# Nanobody design against a HEPN domain-containing protein

Target, a HEPN domain-containing protein: MKHEPESEARRWLLQAKHDLDDANFSSEGERFNLACFLSQQAAEKALKAYLMANKKEPWGHSVAELCEMASLKDSDFRNIKKRAATLDIYYIPTRYPNGLPGGIPSEAYLKEDAQRALSICNEVIDLVEKKIGIVKI

Starting binder, a 112-residue nanobody (VHH): EVQLVESGGGLVQAGGSLRLSCVASGIDVSDDPLAWYRQPPGNERDWVATIFDTRTLYADSVKGRFTVSRDNAKNTLYLQMNSLEPEDTATYYCWDFVNKIWGQGTLVTVSS

Structure prediction before any mutation:
């Protein structure tokens, strides 16, 4: 069954916000590797929401690539791309090591890494919400 | 052309040292998160080390022996490898997380 692009975009954005909530919870619990990973996942889903709302079929798991795709529609995504793309260091299977070469050990992550990842993730989600006009979900 | 080019590989005896370089051309990798990966013969590509901002991260297998660094003026990533072991034998690749580019690799062979 095919869903309307705007409805699908809202679902992706809600999932992104839930992942962000889980990232904050993980950071408070000193699970910094998980907080970083979930921040990357949340940003990925938020960017996918933006692309779906603009009738593009999003691909992959890379925040860098999704930001580039979004920037073709709105240059504000180009302005955040370099910061947002740094989240991709956390996707490389730190929590789930299957599928990509090598994982970064969980003990390598510090509180400062999680705080930075959360801040960047919030920037991405805020921009997406602004651009697709969903301010109260 | 946009590319990353690794160099500095070669044959070295166990206990020896090598310094690898990764030079970016056609792009400015300053402030990008950059990493070293390695692919042992017949195996998958494994993460070695990452540098972003002033932070450096290392795989447990190389911690204390390898040092990643960068020279933004030369647009270059480095890997200093000390106390090399036969298990370090691999093709070493650099990776740019922002531009999603691999280098072509440089072979390191550590003989017993």
């Amino acid at each position: 069954m095919k869903h309307e692009p705007e409805s699908e975009a809202r679902r992706w954005l809600l999932q992104a916000k839930h992942d962000l909530d889980d990232a904050n919870f993980s950071s408070e619990g000193e699970r910094f590797n998980l907080a970083c990973f979930l921040s990357q996942q949340a940003a990925e889903k938020a960017l996918k929401a933006y692309l779906m709302a603009n009738k593009k079929e999003p691909w992959g798991h890379s925040v860098a690539e999704l930001c580039e795709m979004a920037s073709l529609k709105d240059s504000d995504f180009r302005n955040i791309k370099k910061r947002a793309a740094t989240l991709d260091i956390y996707y490389i299977p730190t929590r789930y090591p299957n599928g990509l070469p090598g994982g970064i050990p969980s003990e390598a992550y510090l509180k400062e890494d999680a705080q930075r990842a959360l801040s960047i993730c919030n920037e991405v989600i805020d921009l997406v919400e602004k651009k697709i006009g969903i301010v109260k979900i | 052309e946009v590319q990353l080019v690794e160099s500095g590989g070669g044959l070295v005896q166990a206990g020896g040292s090598l310094r690898l370089s990764c030079v970016a051309s056609g792009i400015d990798v300053s402030d990008d998160p950059l990493a070293w990966y390695r692919q042992p013969p017949g195996n998958e590509r494994d993460w070695v080390a990452t540098i972003f901002d002033t932070r450096t991260l290392y795989a447990d297998s190389v911690k204390g022996r390898f040092t990643v660094s960068r020279d933004n003026a030369k647009n270059t990533l480095y890997l200093q490898m000390n106390s090399l072991e036969p298990e370090d034998t691999a093709t070493y690749y650099c990776w740019d997380f922002v531009n999603k580019i691999w280098g072509q690799g440089t072979l390191v062979t550590v003989s017993s």

The site on the target combined helices and loops. It included the nonpolar side chains of Ala85, Ile89, Ile92, Ile104 and Leu110, the acidic Glu65, Asp88 and Asp113, and the basic Lys82, Arg95 and Arg116.

Every structure and every effect on binding described here came from computation rather than experiment. Each trial made a replacement in the parent sequence, meaning the best binder up to that point, and was judged against it. Nanobody residues are numbered sequentially along the chain, not by an antibody scheme.

## Trial 1: Leu57Phe

For Leu57Phe, the prediction was improved binding relative to the parent sequence. The starting nanobody could not be placed reliably on the target, whereas the variant adopted a defined pose with Phe57, in CDR2, against target Ile104. The broad aromatic ring probably covered this nonpolar side chain better than leucine could. The replacement was carried forward.

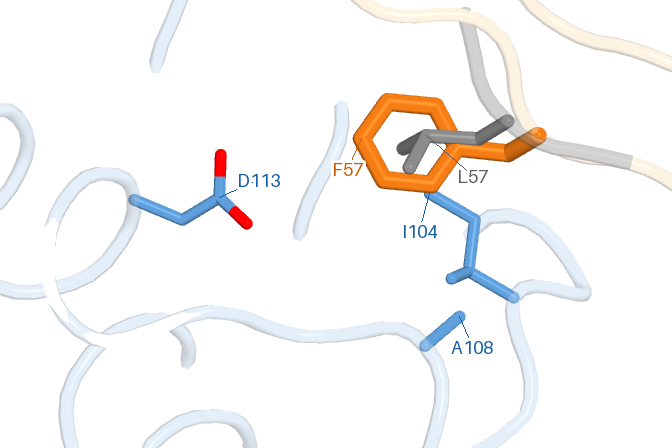
Leu57Phe beside target Ile104, Ala108 and Asp113, with the old side chain in gray, the new one in orange and target residues in blue. Dashes in these pictures mark polar contacts in a single prediction; a bond that most other predictions lack is treated as absent in the text.

## Trial 2: Arg55Val

In the computational screen, Arg55Val was predicted to weaken binding greatly. In the parent, Arg55 of CDR2 formed a salt bridge with target Asp113, hydrogen-bonded to the backbone of target Ala108 and lay against target Leu110. Valine is short and uncharged, with no side-chain hydrogen-bond donor, which probably explained why the variant had no reliable pose. Arg55 was kept.

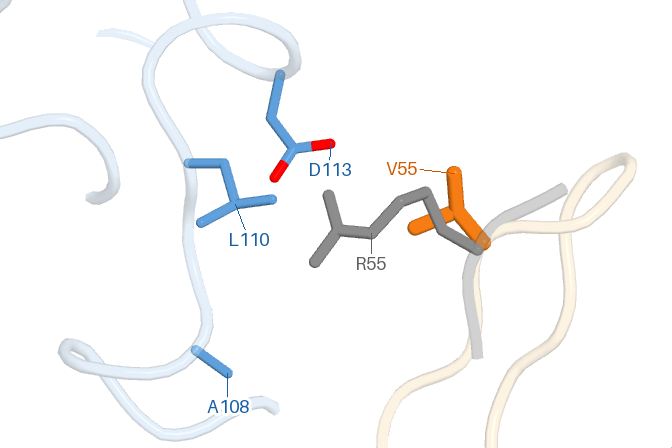
Arg55Val laid onto the parent's pose, with target Ala108, Leu110 and Asp113.

## Trial 3: Ser30Tyr

When Ser30Tyr was modeled, the complex was strongly stabilized. The backbone of Ser30, in CDR1, had hydrogen-bonded to target Lys82, yet Tyr30 made no persistent contact with the target. Elsewhere, binder Asp31 gained a salt bridge to target Lys82, and binder Trp47 and Thr50 settled against target Ile92 and Ile89, respectively. Binder Lys100 lost its salt bridge to target Asp88.

The benefit therefore seemed indirect, perhaps arising from a change in CDR1 shape that seated the whole nanobody better. Ser30Tyr+Leu57Phe became the parent sequence.

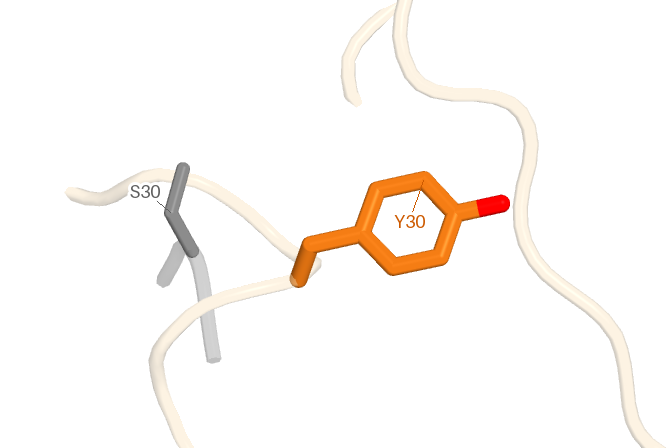
Ser30Tyr, with no target residue near enough to be drawn.

## Trial 4: Arg55Phe

Arg55Phe was expected to weaken binding severely. Arg55 had retained its links to target Ala108, Leu110 and Asp113, but with phenylalanine the binder's placement became uncertain. An aromatic ring could in principle rest on a leucine, but it offers neither a positive charge nor a conventional hydrogen-bond donor. Together with the valine result, this suggested that hydrophobic bulk could not stand in for arginine's polar interactions. The replacement was dropped.

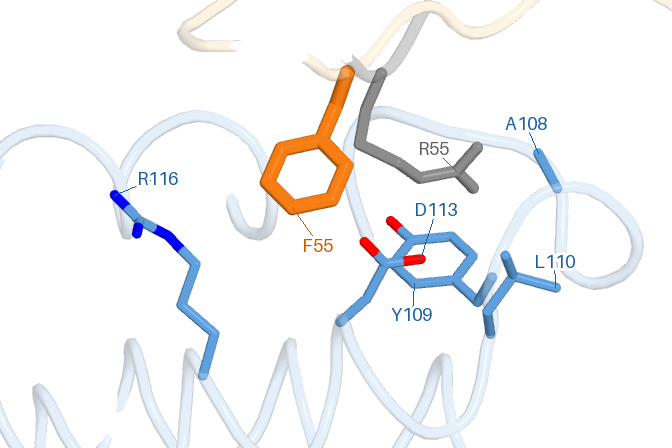
Arg55Phe with target Ala108, Tyr109, Leu110, Asp113 and Arg116.

## Trial 5: Phe57Pro

For Phe57Pro, predicted binding was much weaker than that of the parent sequence. The ring that had touched target Ile104 was gone, and no dependable pose emerged. Proline has little reach and also restricts the backbone, so both lost packing and a distorted CDR2 may have contributed. Phe57 stayed.

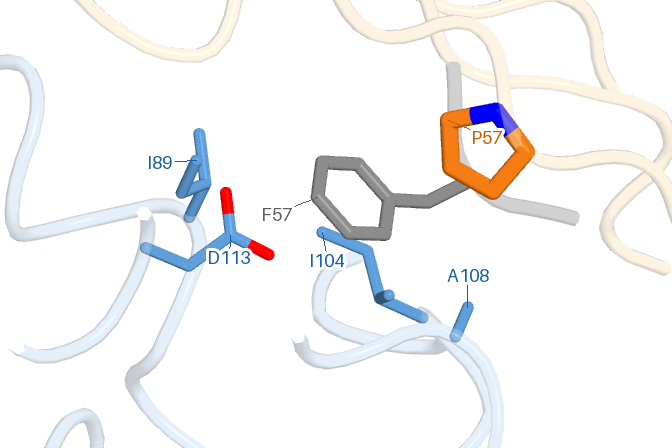
Phe57Pro with target Ile89, Ile104, Ala108 and Asp113.

## Trial 6: Phe57Leu

The screen predicted that Phe57Leu, a return to the starting residue, would weaken binding sharply. In place of a defined complex with Phe57 against target Ile104, the model gave no trustworthy arrangement, even with Tyr30 present in the binder. Hydrophobic character alone appeared insufficient, pointing to the size or flatness of the ring. The reversion was discarded.

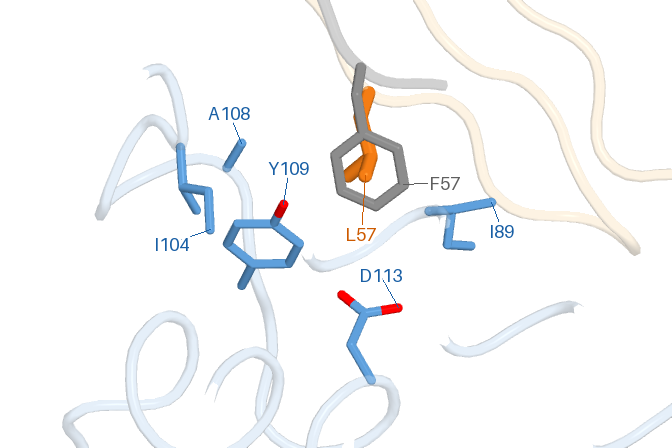
Phe57Leu with target Ile89, Ile104, Ala108, Tyr109 and Asp113.

## Trial 7: Phe57Gly

With Phe57Gly, the modeled complex was greatly destabilized. Glycine left no side chain to meet target Ile104, and the nanobody could not be positioned with confidence. Extra backbone flexibility may have played a part, but loss of the ring was the simplest explanation shared by proline, leucine and glycine. The parent sequence stood.

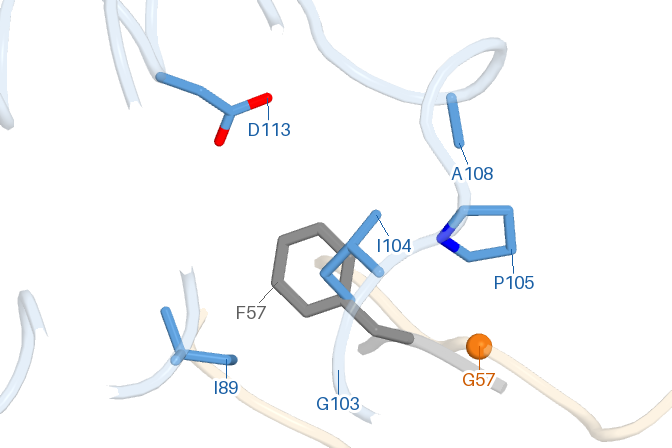
Phe57Gly with target Ile89, Gly103, Ile104, Pro105, Ala108 and Asp113.

## Trial 8: Phe97Leu

Phe97Leu was expected to reduce binding by a wide margin. Phe97, in CDR3, lay against target Asp88 and Ile89, and leucine reached both as well. However, contacts disappeared between binder Thr50 and target Ile89 and between binder Lys100 and target Ser62, as did the close packing of binder Arg55 against target Asp113. Binder Glu44 gained a contact with target Pro97. The smaller side chain may have shifted the nanobody enough to loosen other parts of the interface. Phe97 was retained.

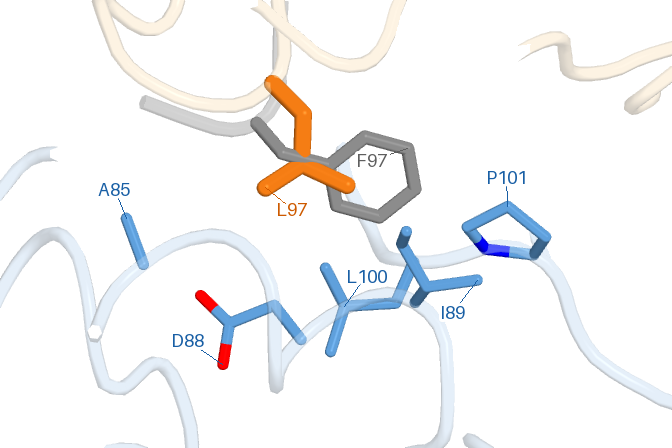
Phe97Leu with target Ala85, Asp88, Ile89, Leu100 and Pro101.

## Trial 9: Phe97Trp

The prediction for Phe97Trp was far weaker binding than for the parent sequence. Tryptophan preserved aromatic character, but the pose in which Phe97 met target Asp88 and Ile89 gave way to an uncertain one. The larger indole was probably hard to accommodate. With leucine also disfavored, the position seemed to call for a particular size and shape, and the replacement was not adopted.

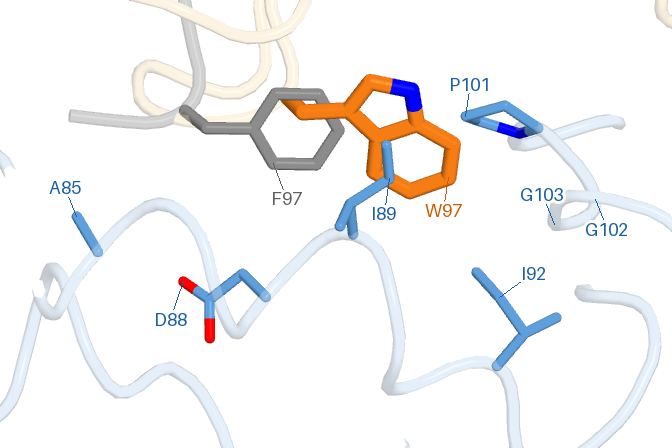
Phe97Trp with nearby target residues, including Ala85, Asp88, Ile89 and Ile92.

## Trial 10: Pro33Gly

In the screen, Pro33Gly was predicted to cause a large loss of binding. Pro33, in CDR1, had rested on target Thr86 and Ile89, and the glycine variant found no settled position. Proline supplies a compact nonpolar ring and a constrained backbone. Glycine supplies neither, and this trial could not separate the two effects. Pro33 remained.

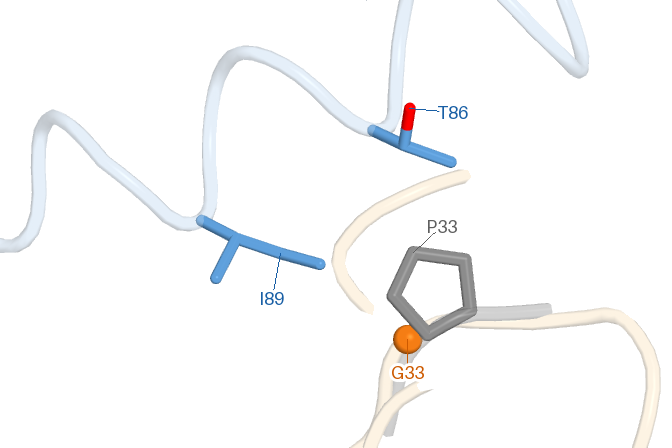
Pro33Gly with target Thr86 and Ile89.

## Trial 11: Val98Met

When Val98Met was modeled, the complex was heavily destabilized. Val98, in CDR3, had touched target Ala85, whereas methionine yielded no reliable docking arrangement. An alanine on a helix lets a partner approach closely, which plausibly suited compact, branched valine better than a longer, flexible chain. Val98 was kept.

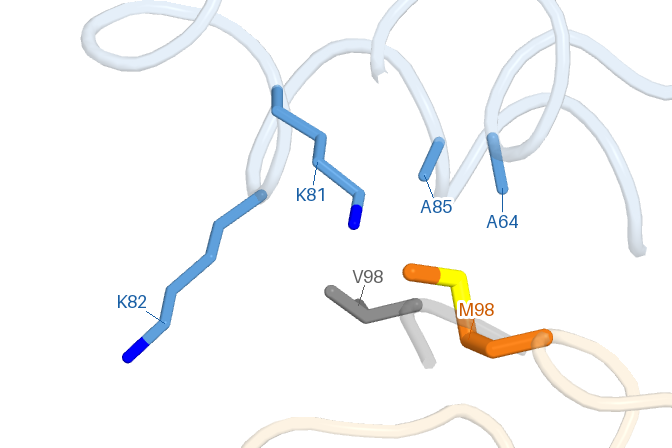
Val98Met with target Ala64, Lys81, Lys82 and Ala85.

## Trial 12: Phe52Met

Phe52Met was expected to weaken binding greatly. Phe52, in CDR2, had spanned target Thr86, Ile89 and Arg116, and with methionine the binding mode was unresolved. A flat ring can lie against both aliphatic groups and an arginine side chain, and the narrower methionine probably could not reproduce that fit. The parent sequence was unchanged.

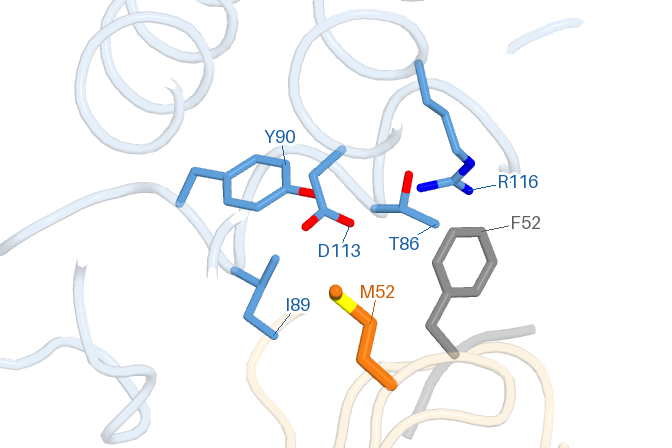
Phe52Met with target Thr86, Ile89, Tyr90, Asp113 and Arg116.

## Trial 13: Lys100Thr

For Lys100Thr, predicted binding was much stronger than that of the parent sequence. Lys100, in CDR3, had touched target Ser62, Ala64 and Glu65, but had formed no salt bridge in this parent. Threonine kept only the Glu65 contact, while binder Glu44, in the framework, came against target Arg95.

Confining a long, charged side chain without a charge partner can be costly, so threonine may have relieved a penalty. The new framework contact may also have helped. Ser30Tyr+Leu57Phe+Lys100Thr became the parent sequence.

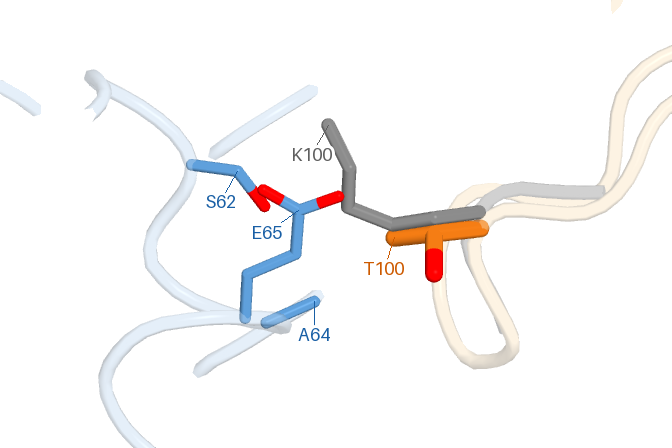
Lys100Thr with target Ser62, Ala64 and Glu65.

## Trial 14: Phe97Lys

The screen predicted a steep fall in binding for Phe97Lys. Phe97 had covered target Asp88 and Ile89, and although lysine might in principle have paired with the aspartate, no credible pose resulted. A flexible, charged chain was probably a poor substitute for a ring beside the isoleucine. The replacement was rejected.

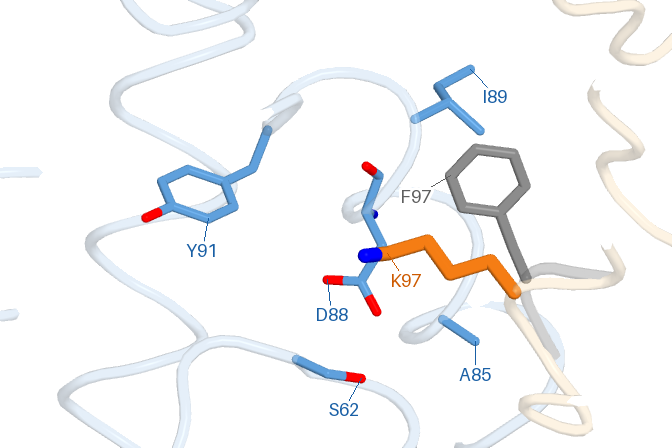
Phe97Lys laid onto the parent's pose, with target Ser62, Ala85, Asp88, Ile89 and Tyr91.

## Trial 15: Phe97Leu

When Phe97Leu was modeled in the parent sequence carrying Thr100, the complex was again strongly destabilized. Like phenylalanine, leucine touched target Asp88 and Ile89. Binder Phe57 gained a contact with target Ile89, while binder Glu44 lost its packing against target Arg95. These shifts differed from those in trial 8, so no single lost contact explained both results, and a poorer fit at position 97 itself was a plausible common cause. Phe97 was retained.

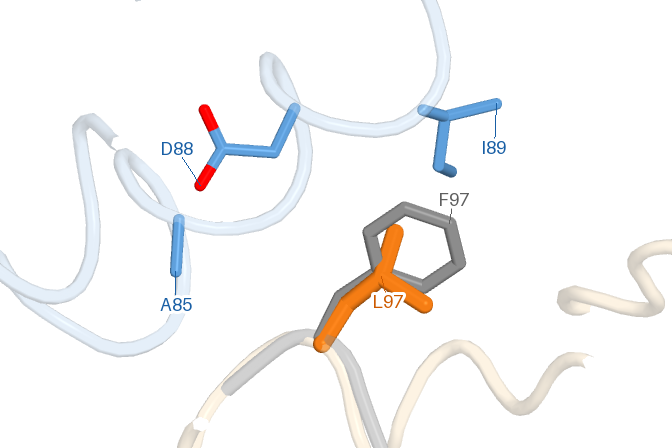
Phe97Leu with target Ala85, Asp88 and Ile89.

## Ser30Tyr+Leu57Phe+Lys100Thr

The best design overall carried Ser30Tyr+Leu57Phe+Lys100Thr. It was predicted to bind far better than the starting nanobody, and its interface was modeled with confidence.

Final sequence: EVQLVESGGGLVQAGGSLRLSCVASGIDVYDDPLAWYRQPPGNERDWVATIFDTRTFYADSVKGRFTVSRDNAKNTLYLQMNSLEPEDTATYYCWDFVNTIWGQGTLVTVSS

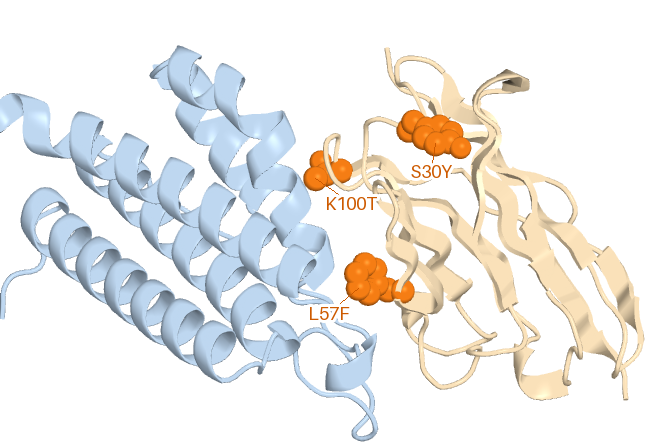
The whole final complex, with the target in pale blue, the binder in pale orange and the side chains of Ser30Tyr+Leu57Phe+Lys100Thr as orange spheres.

## What the target wanted from a binder

The predictions favored a closely fitted nonpolar center. Binder Pro33, Thr50, Phe52 and Phe97 converged on target Ile89, binder Phe57 and Trp47 covered target Ile104, and binder Val98 met target Ala85. Among the residues tried, phenylalanine was preferred at binder positions 52, 57 and 97, proline at 33 and compact valine at 98.

Around that center, the models favored matched charges, notably binder Arg55 reaching target Asp113 and the Ala108 backbone. Binder Asp31 and Asp32 formed salt bridges with target Lys82, and binder Glu44 with target Arg95, although these acidic positions were never varied. Threonine was preferred to lysine at binder position 100, and tyrosine to serine at 30, apparently for an indirect effect.

The predictions argued against a hydrophobic substitute for binder Arg55, smaller or more flexible substitutes for the interface phenylalanines, glycine at 33, and extra bulk at 97 or 98. Even conservative hydrophobic replacements carried large predicted penalties, suggesting that this site rewarded side-chain shape as well as nonpolar character.